The target is the putative ADP-binding subunit of dihydroxyacetone kinase.

Target sequence: MNTTQFTACLQHVAQGMIASEPRLTALDQVIGDGDHGIGIKRGFTALQTLLSAPEFSPADIGDCLLQSGTRLMTSMGGASGAIFGTLFRAGGKGLAGRRELDAATLAEWLEIGMQAIHQRGGAEPGDKTMMDALAAAATRARSDTALPLSEALANCAQAAMAGAEGTSTMVARFGRAKNLGERAIGHCDPGAVSMALILQFMAEFTHSS

Starting binder sequence: MDPLGSPVFRLFLSFMREEGPTTVDESANAIFRFFDDYPFDEDDELDRIYYLLIVQLFIALVDEEDEEKRQ

This is the structural model for those sequences.
């Protein structure tokens, strides 16, 4: 997928994430304060505006990620803005000069983003965060670097969603959900669901194009 | 509209003090930990303004550190 196609892919992601706001808000009202979905909608609406601007012309895959991450970080707000912004920005820096996204480059992005989020926030798998989805996706994407991008994306999106679903058995270490203790059990982490949905919409784009 | 009444603005001021965070990792930890404990009010103009200033400072710190590592 070249830089122009990747820009269109992220436009598709932004549309899907905006449309997912009611689902994410409902999840967050159970274990949070009900603002995760609104933050996601605000961040991806701002991203959609950036990606649709006639002057938006990223130099490569890395530049597209970097500019997208900056827009998400500045517009989404809160911990989610810091975390999802870091995922995109760190990947953008690590993929500087890359003109194509393939299965190997996807694995690199997810691993770079995961490492940066861990270093900056300390989240690990099992903490009931977006990291539970991202780590599952990164592990699967690393196994699939020889596959076509569309298959690698479908597989890592499924792994991310399984990771997000697995958060329903966890007690939260971070965020407002940590105050619930064991009452958070039975409910998926909204940030993990958002991570899985991003990859799911990317997979949809590669299958519908 | 009192800037000193904003917890987000007080976090911004802590980065400008000599005793504040001095590395990217310390700065990132302070930001993540702050938003873990304090709700961000998207409808509060001061919260939005100071959030943006903190994020821009953080981006600048990360970008400077990464540039030094490449050299």
């Amino acid at each position: 997928m070249n830089t122009t196609q990747f820009t269109a892919c992220l436009q598709h992601v932004a549309q899907g994430m905006i449309a997912s706001e009611p689902r994410l808000t409902a999840l967050d009202q159970v274990i949070g304060d009900g603002d995760h979905g609104i933050g996601i909608k605000r961040g991806f609406t701002a991203l959609q505006t950036l990606l649709s601007a006639p002057e938006f012309s990223p130099a490569d895959i890395g530049d597209c990620l970097l500019q997208s991450g900056t827009r998400l970080m500045t517009s989404m707000g809160g911990a989610s803005g810091a975390i999802f912004g870091t995922l995109f920005r760190a990947g953008g820096k690590g993929l500087a000069g890359r003109r194509e996204l393939d299965a190997a480059t996807l694995a690199e992005w997810l691993e770079i983003g995961m490492q940066a989020i861990h270093q900056r926030g300390g989240a690990e798998p099992g903490d009931k965060t977006m990291m539970d989805a991202l780590a599952a996706a990164a592990t699967r994407a690393r196994s699939d670097t020889a596959l076509p991008l569309s298959e690698a994306l479908a597989n890592c999106a499924q792994a991310a969603m399984a990771g997000a679903e697995g958060t329903s058995t966890m007690v939260a270490r971070f965020g407002r959900a940590k105050n619930l203790g064991e009452r958070a059990i039975g409910h998926c982490d909204p940030g993990a669901v958002s991570m899985a949905l991003i990859l799911q919409f990317m997979a949809e784009f590669t299958h519908s194009s | 509209m009192d800037p000193l009444g904003s917890p987000v603005f007080r976090l911004f001021l802590s980065f400008m003090r000599e005793e504040g965070p001095t590395t990217v990792d310390e700065s990132a930890n302070a930001i993540f930990r702050f938003f873990d404990d304090y709700p961000f009010d998207e409808d509060d103009e001061l919260d939005r303004i100071y959030y943006l200033l903190i994020v821009q400072l953080f981006i600048a710190l990360v970008d400077e550190e990464d540039e030094e590592k490449r050299q």

Nothing here is measured: every structure and every effect on binding is a computed prediction.

## Positions 25 and 29

What happens on changing the binder's aspartate 25 to leucine and asparagine 29 to tyrosine? The pair is expected to reduce affinity. Both original residues sit in helix 2, grazing the target's Gln119 and Arg120 respectively. The variant cannot be placed reliably on the target, so contacts offer no explanation. The starting design remains the baseline, the best design so far.

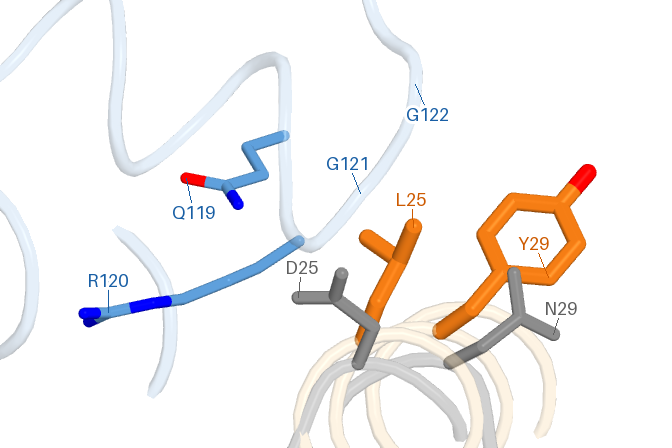
Aspartate 25 to leucine and asparagine 29 to tyrosine near target Gln119 and Arg120, with old side chains gray, new ones orange and target residues blue. Only one of the repeated predictions is pictured each time, with dashes for its possible hydrogen bonds; only those that persist from model to model count as bonds in the text.

## Positions 32 and 36

How about phenylalanine 32 to aspartate with aspartate 36 to glutamine? This helix 2 trial is predicted to be harmful. In the baseline, Phe32 nestles against the target's Ala82, Ile83, Arg120 and Gly121. A charge probably suits that largely nonpolar patch poorly, but the variant's binding position is uncertain, and either substitution could be responsible.

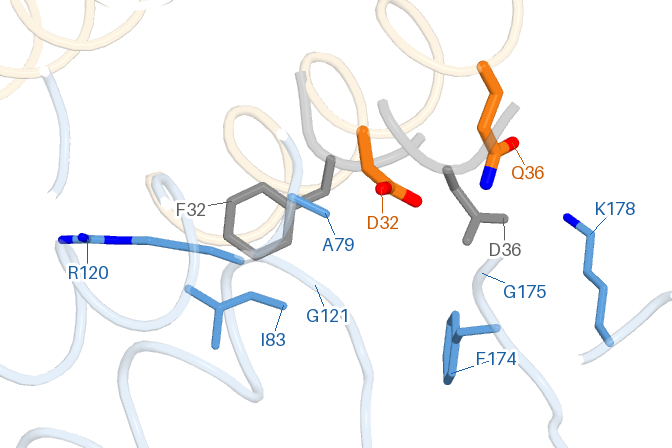
Phenylalanine 32 to aspartate and aspartate 36 to glutamine, overlaid on the baseline pose near target Ile83, Arg120 and Lys178.

## Positions 29 and 55

What comes of asparagine 29 to arginine plus valine 55 to arginine? Predicted affinity falls. Val55, in binder helix 3, rests against the target's Met73 and Thr74, where a long, charged side chain may fit badly. Without a dependable model of this complex, that remains a guess.

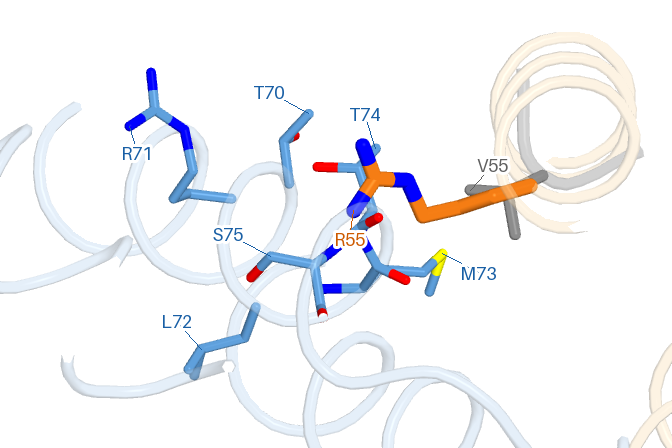
Valine 55 to arginine, overlaid on the baseline pose near target Met73 and Thr74.

## Position 36

What does aspartate 36 to leucine do alone? It is expected to enhance affinity greatly, and becomes the new baseline. Asp36 touches the target's Phe174, hydrogen-bonds to the Gly175 backbone and forms a salt bridge with Lys178. Leu36 instead lies against the target's Ala79 and Ile83, suggesting that covering this nonpolar surface is worth more than those polar links.

Its binder neighbors adjust too: Asn29 gains a hydrogen bond to target Arg120, Ala28 loses contact with that arginine, and Phe35 shifts its packing to target Ala82.

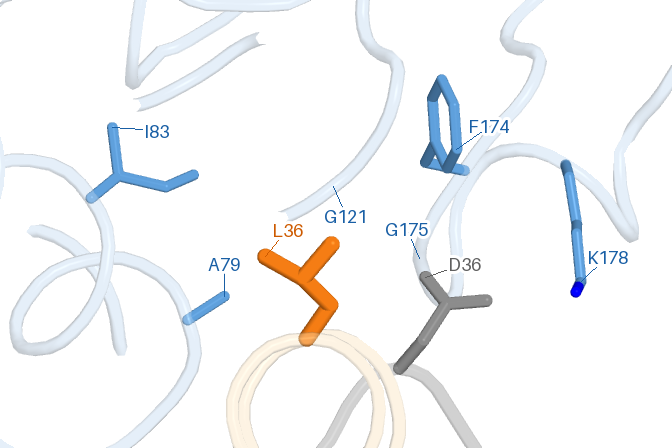
Aspartate 36 to leucine among target Ala79, Ile83, Phe174 and Lys178.

## Position 58

Does phenylalanine 58 to tryptophan make a difference? Yes, it is predicted to be harmful. Either ring reaches from helix 3 to the target's Met73 and Arg120, so the contacts do not explain the loss. The bulkier tryptophan may simply fit less comfortably.

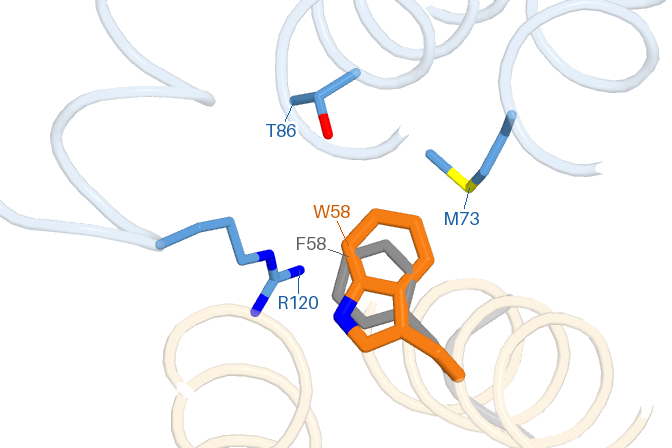
Phenylalanine 58 to tryptophan beside target Met73, Thr86 and Arg120.

## Positions 58 and 62

What about phenylalanine 58 to serine with valine 62 to leucine? This trial is expected to reduce affinity sharply. Ser58 loses the ring's contacts with target Met73 and Arg120, while Leu62, like the valine, only skims the surface. Binder Glu42 also loses its packing against target Arg42. The missing ring is the likelier cause, though it is not tested alone here.

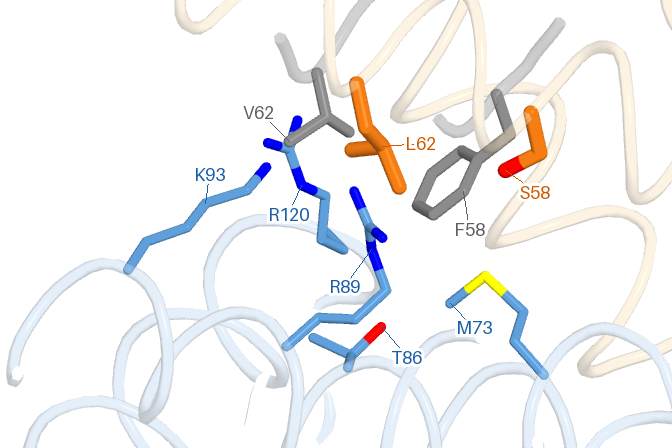
Phenylalanine 58 to serine and valine 62 to leucine near target Met73, Lys93 and Arg120.

## Positions 52 and 58

How does leucine 52 to phenylalanine fare alongside phenylalanine 58 to isoleucine? The combination is predicted to be very harmful. Phe52 keeps leucine's contact with target Thr74, but Ile58 scarcely reaches target Met73 and loses Arg120. Elsewhere, helix 2 gains contacts, while binder Glu42 approaches the like-charged target Asp35. Hydrophobic character alone may be insufficient at position 58.

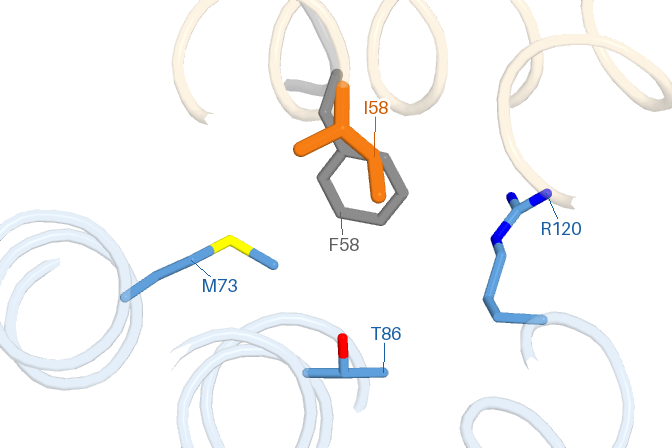
Phenylalanine 58 to isoleucine beside target Met73, Thr86 and Arg120.

## Positions 35 and 65

What follows from phenylalanine 35 to methionine and glutamate 65 to aspartate? They are expected to enhance affinity, and both join the baseline. In helix 2, Met35 preserves a backbone hydrogen bond with target Ala79 and contact with Ala82. In helix 3, Asp65 keeps the salt bridge to target Arg120 but drops a hydrogen bond to Gln119.

The benefit may be indirect: binder Ala28 and Val62 now lean against Arg120, and binder Asp37 hydrogen-bonds to the target's Gly175 backbone. Neither substitution can be credited separately.

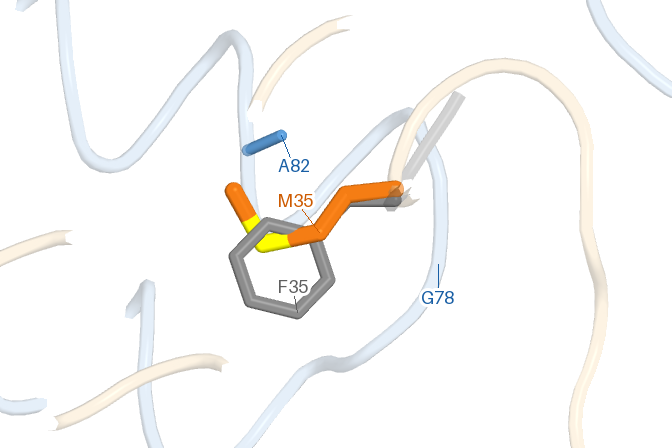
Phenylalanine 35 to methionine next to target Gly78 and Ala82.

## Positions 36 and 65

And leucine 36 to valine with aspartate 65 to histidine? The pair is predicted to be harmless, without displacing the baseline. Val36 still meets target Ala79 and Ile83, though it loses the Phe174 contact that leucine makes in this baseline. His65 gives up the salt bridge to target Arg120, and binder Ala28 and Val62 loosen from that residue. These lost contacts appear dispensable.

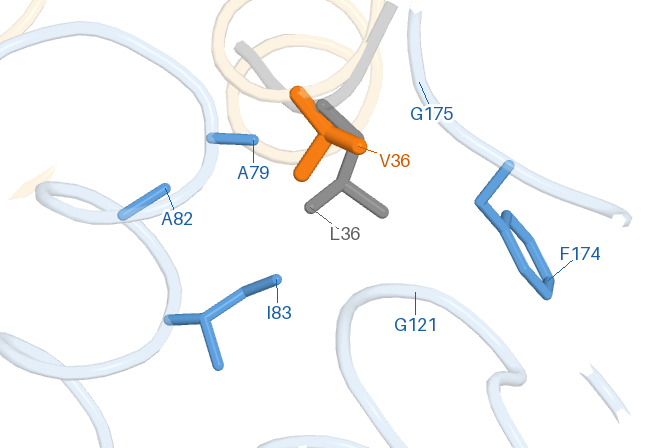
Leucine 36 to valine near target Ala79, Ile83 and Phe174.

## Position 25

Does aspartate 25 to serine matter? Predicted affinity hardly moves, and the baseline stays. Asp25 by now forms a salt bridge with target Arg120, whereas serine only brushes it and Gln119. A new hydrogen bond from binder Asn29 to the Gln119 backbone may compensate.

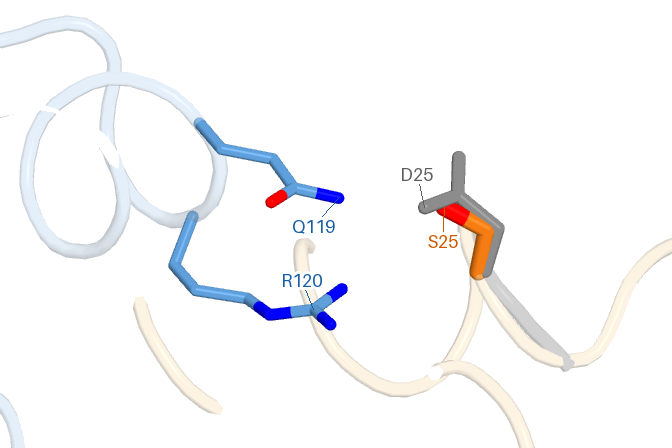
Aspartate 25 to serine beside target Gln119 and Arg120.

## Positions 37 and 40

What is the effect of aspartate 37 to arginine with phenylalanine 40 to proline? This trial is predicted to be helpful, and both substitutions are carried forward. Asp37, in helix 2, has a hydrogen bond to target Gly175 and a salt bridge with Lys178. Arg37 loses both and puts a positive charge near that lysine. In the following loop, position 40 makes only glancing contact before and after. The contacts do not account for the gain.

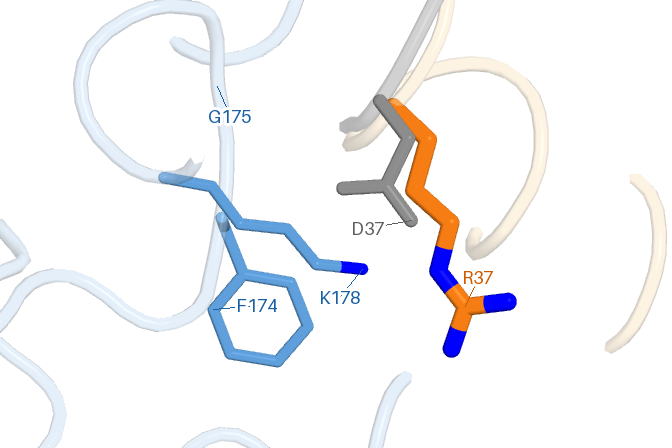
Aspartate 37 to arginine near target Phe174, Gly175 and Lys178.

## Positions 32 and 36 again

How do phenylalanine 32 to glutamine and leucine 36 to methionine fare? Together they are expected to reduce affinity. Gln32 gains a hydrogen bond to target Thr86 but loses Ala82 and Ile83. Met36 keeps leucine's partners and adds target Phe174 and Gly175, while binder Phe58 slips away from target Arg120. The new contacts may not repay the loss of aromatic packing.

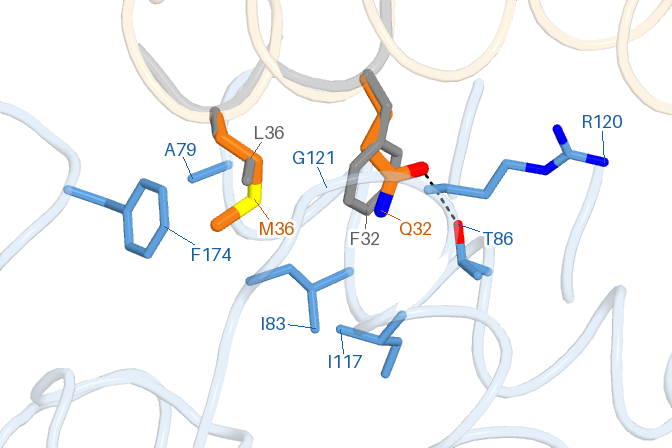
Phenylalanine 32 to glutamine and leucine 36 to methionine among target Ala79, Ile83, Thr86 and Arg120.

## Positions 52 and 66

What about leucine 52 to serine with aspartate 66 to glutamate? This helix 3 pair is predicted to be harmful. Glu66 retains the salt bridge to target Lys93 and adds packing there, but Ser52 loses leucine's hold on target Thr74. That lost nonpolar contact is the more plausible cause.

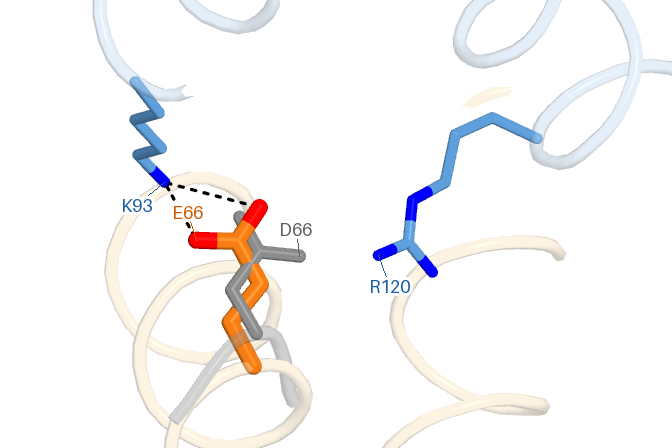
Aspartate 66 to glutamate near target Lys93 and Arg120.

## Positions 17 and 38

Do arginine 17 to serine and tyrosine 38 to histidine change anything? They are predicted to be harmless, and are not kept. Position 17 lies in helix 1 and position 38 in a loop. Neither engages the target consistently before or after, which fits the neutral result.

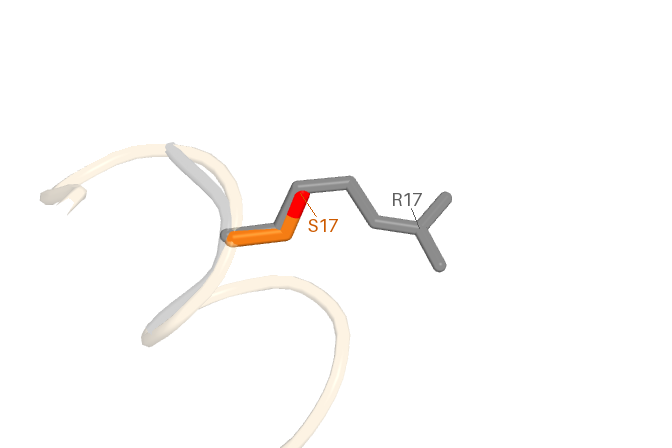
Arginine 17 to serine, with no target residue close enough to draw.

## Position 58 again

What does phenylalanine 58 to asparagine do? It is expected to reduce affinity greatly. The small polar side chain loses target Met73 and Arg120 and finds no lasting partner. Binder Met35 also loses its backbone hydrogen bond to target Ala79, and binder Glu42 its packing against target Arg42. As a lone substitution, this ties the loss to position 58.

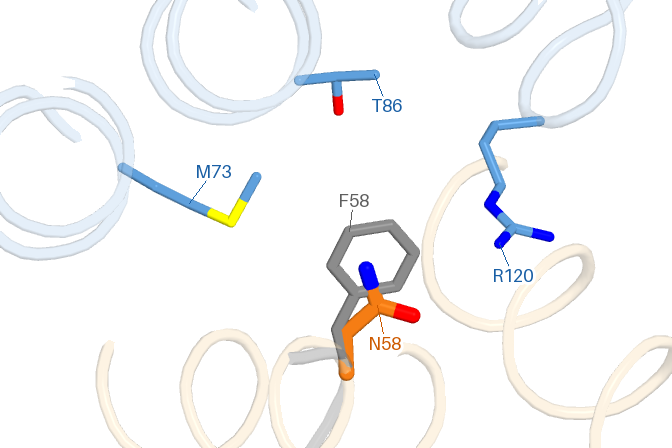
Phenylalanine 58 to asparagine beside target Met73, Thr86 and Arg120.

## What the predictions favor

The best design overall carries phenylalanine 35 to methionine, aspartate 36 to leucine, aspartate 37 to arginine, phenylalanine 40 to proline and glutamate 65 to aspartate. It is predicted to bind far better than the start, with a confidently modelled interface.

Its sequence: MDPLGSPVFRLFLSFMREEGPTTVDESANAIFRFMLRYPPDEDDELDRIYYLLIVQLFIALVDEDDEEKRQ

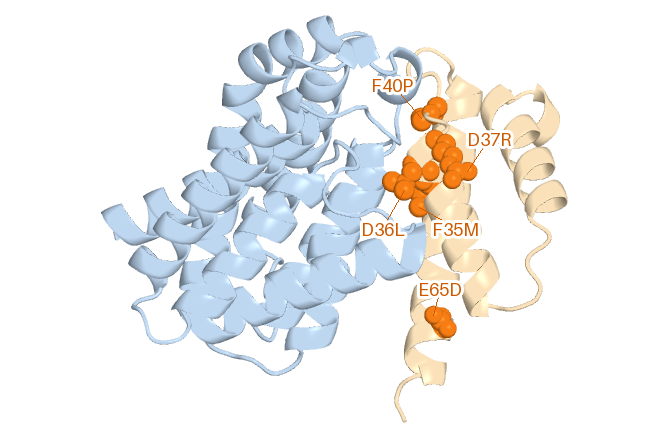
The final complex, with the target pale blue, the binder pale orange and side chains that differ from the start as orange spheres.

The predictions favor a nonpolar face spanning two binder helices. Helix 2 does best with phenylalanine at 32 and an aliphatic residue at 36, leucine or apparently valine, covering the target's Ala79, Ala82 and Ile83. On helix 3, Leu52, Val55, Phe58 and Ile59 cover the area around target Met73 and Thr74. The clearest preference is for phenylalanine at 58, where even tryptophan falls short.

Around this face, acidic binder residues pair with the target's Arg42, Arg89, Lys93 and Arg120, although the salt bridges from positions 25 and 65 each seem optional, as does pairing with target Lys178. The predictions argue against aspartate at 36 and against replacing Phe58. More tentatively, since the evidence comes from paired substitutions, they disfavor polar or charged side chains at 32, 52 and 55.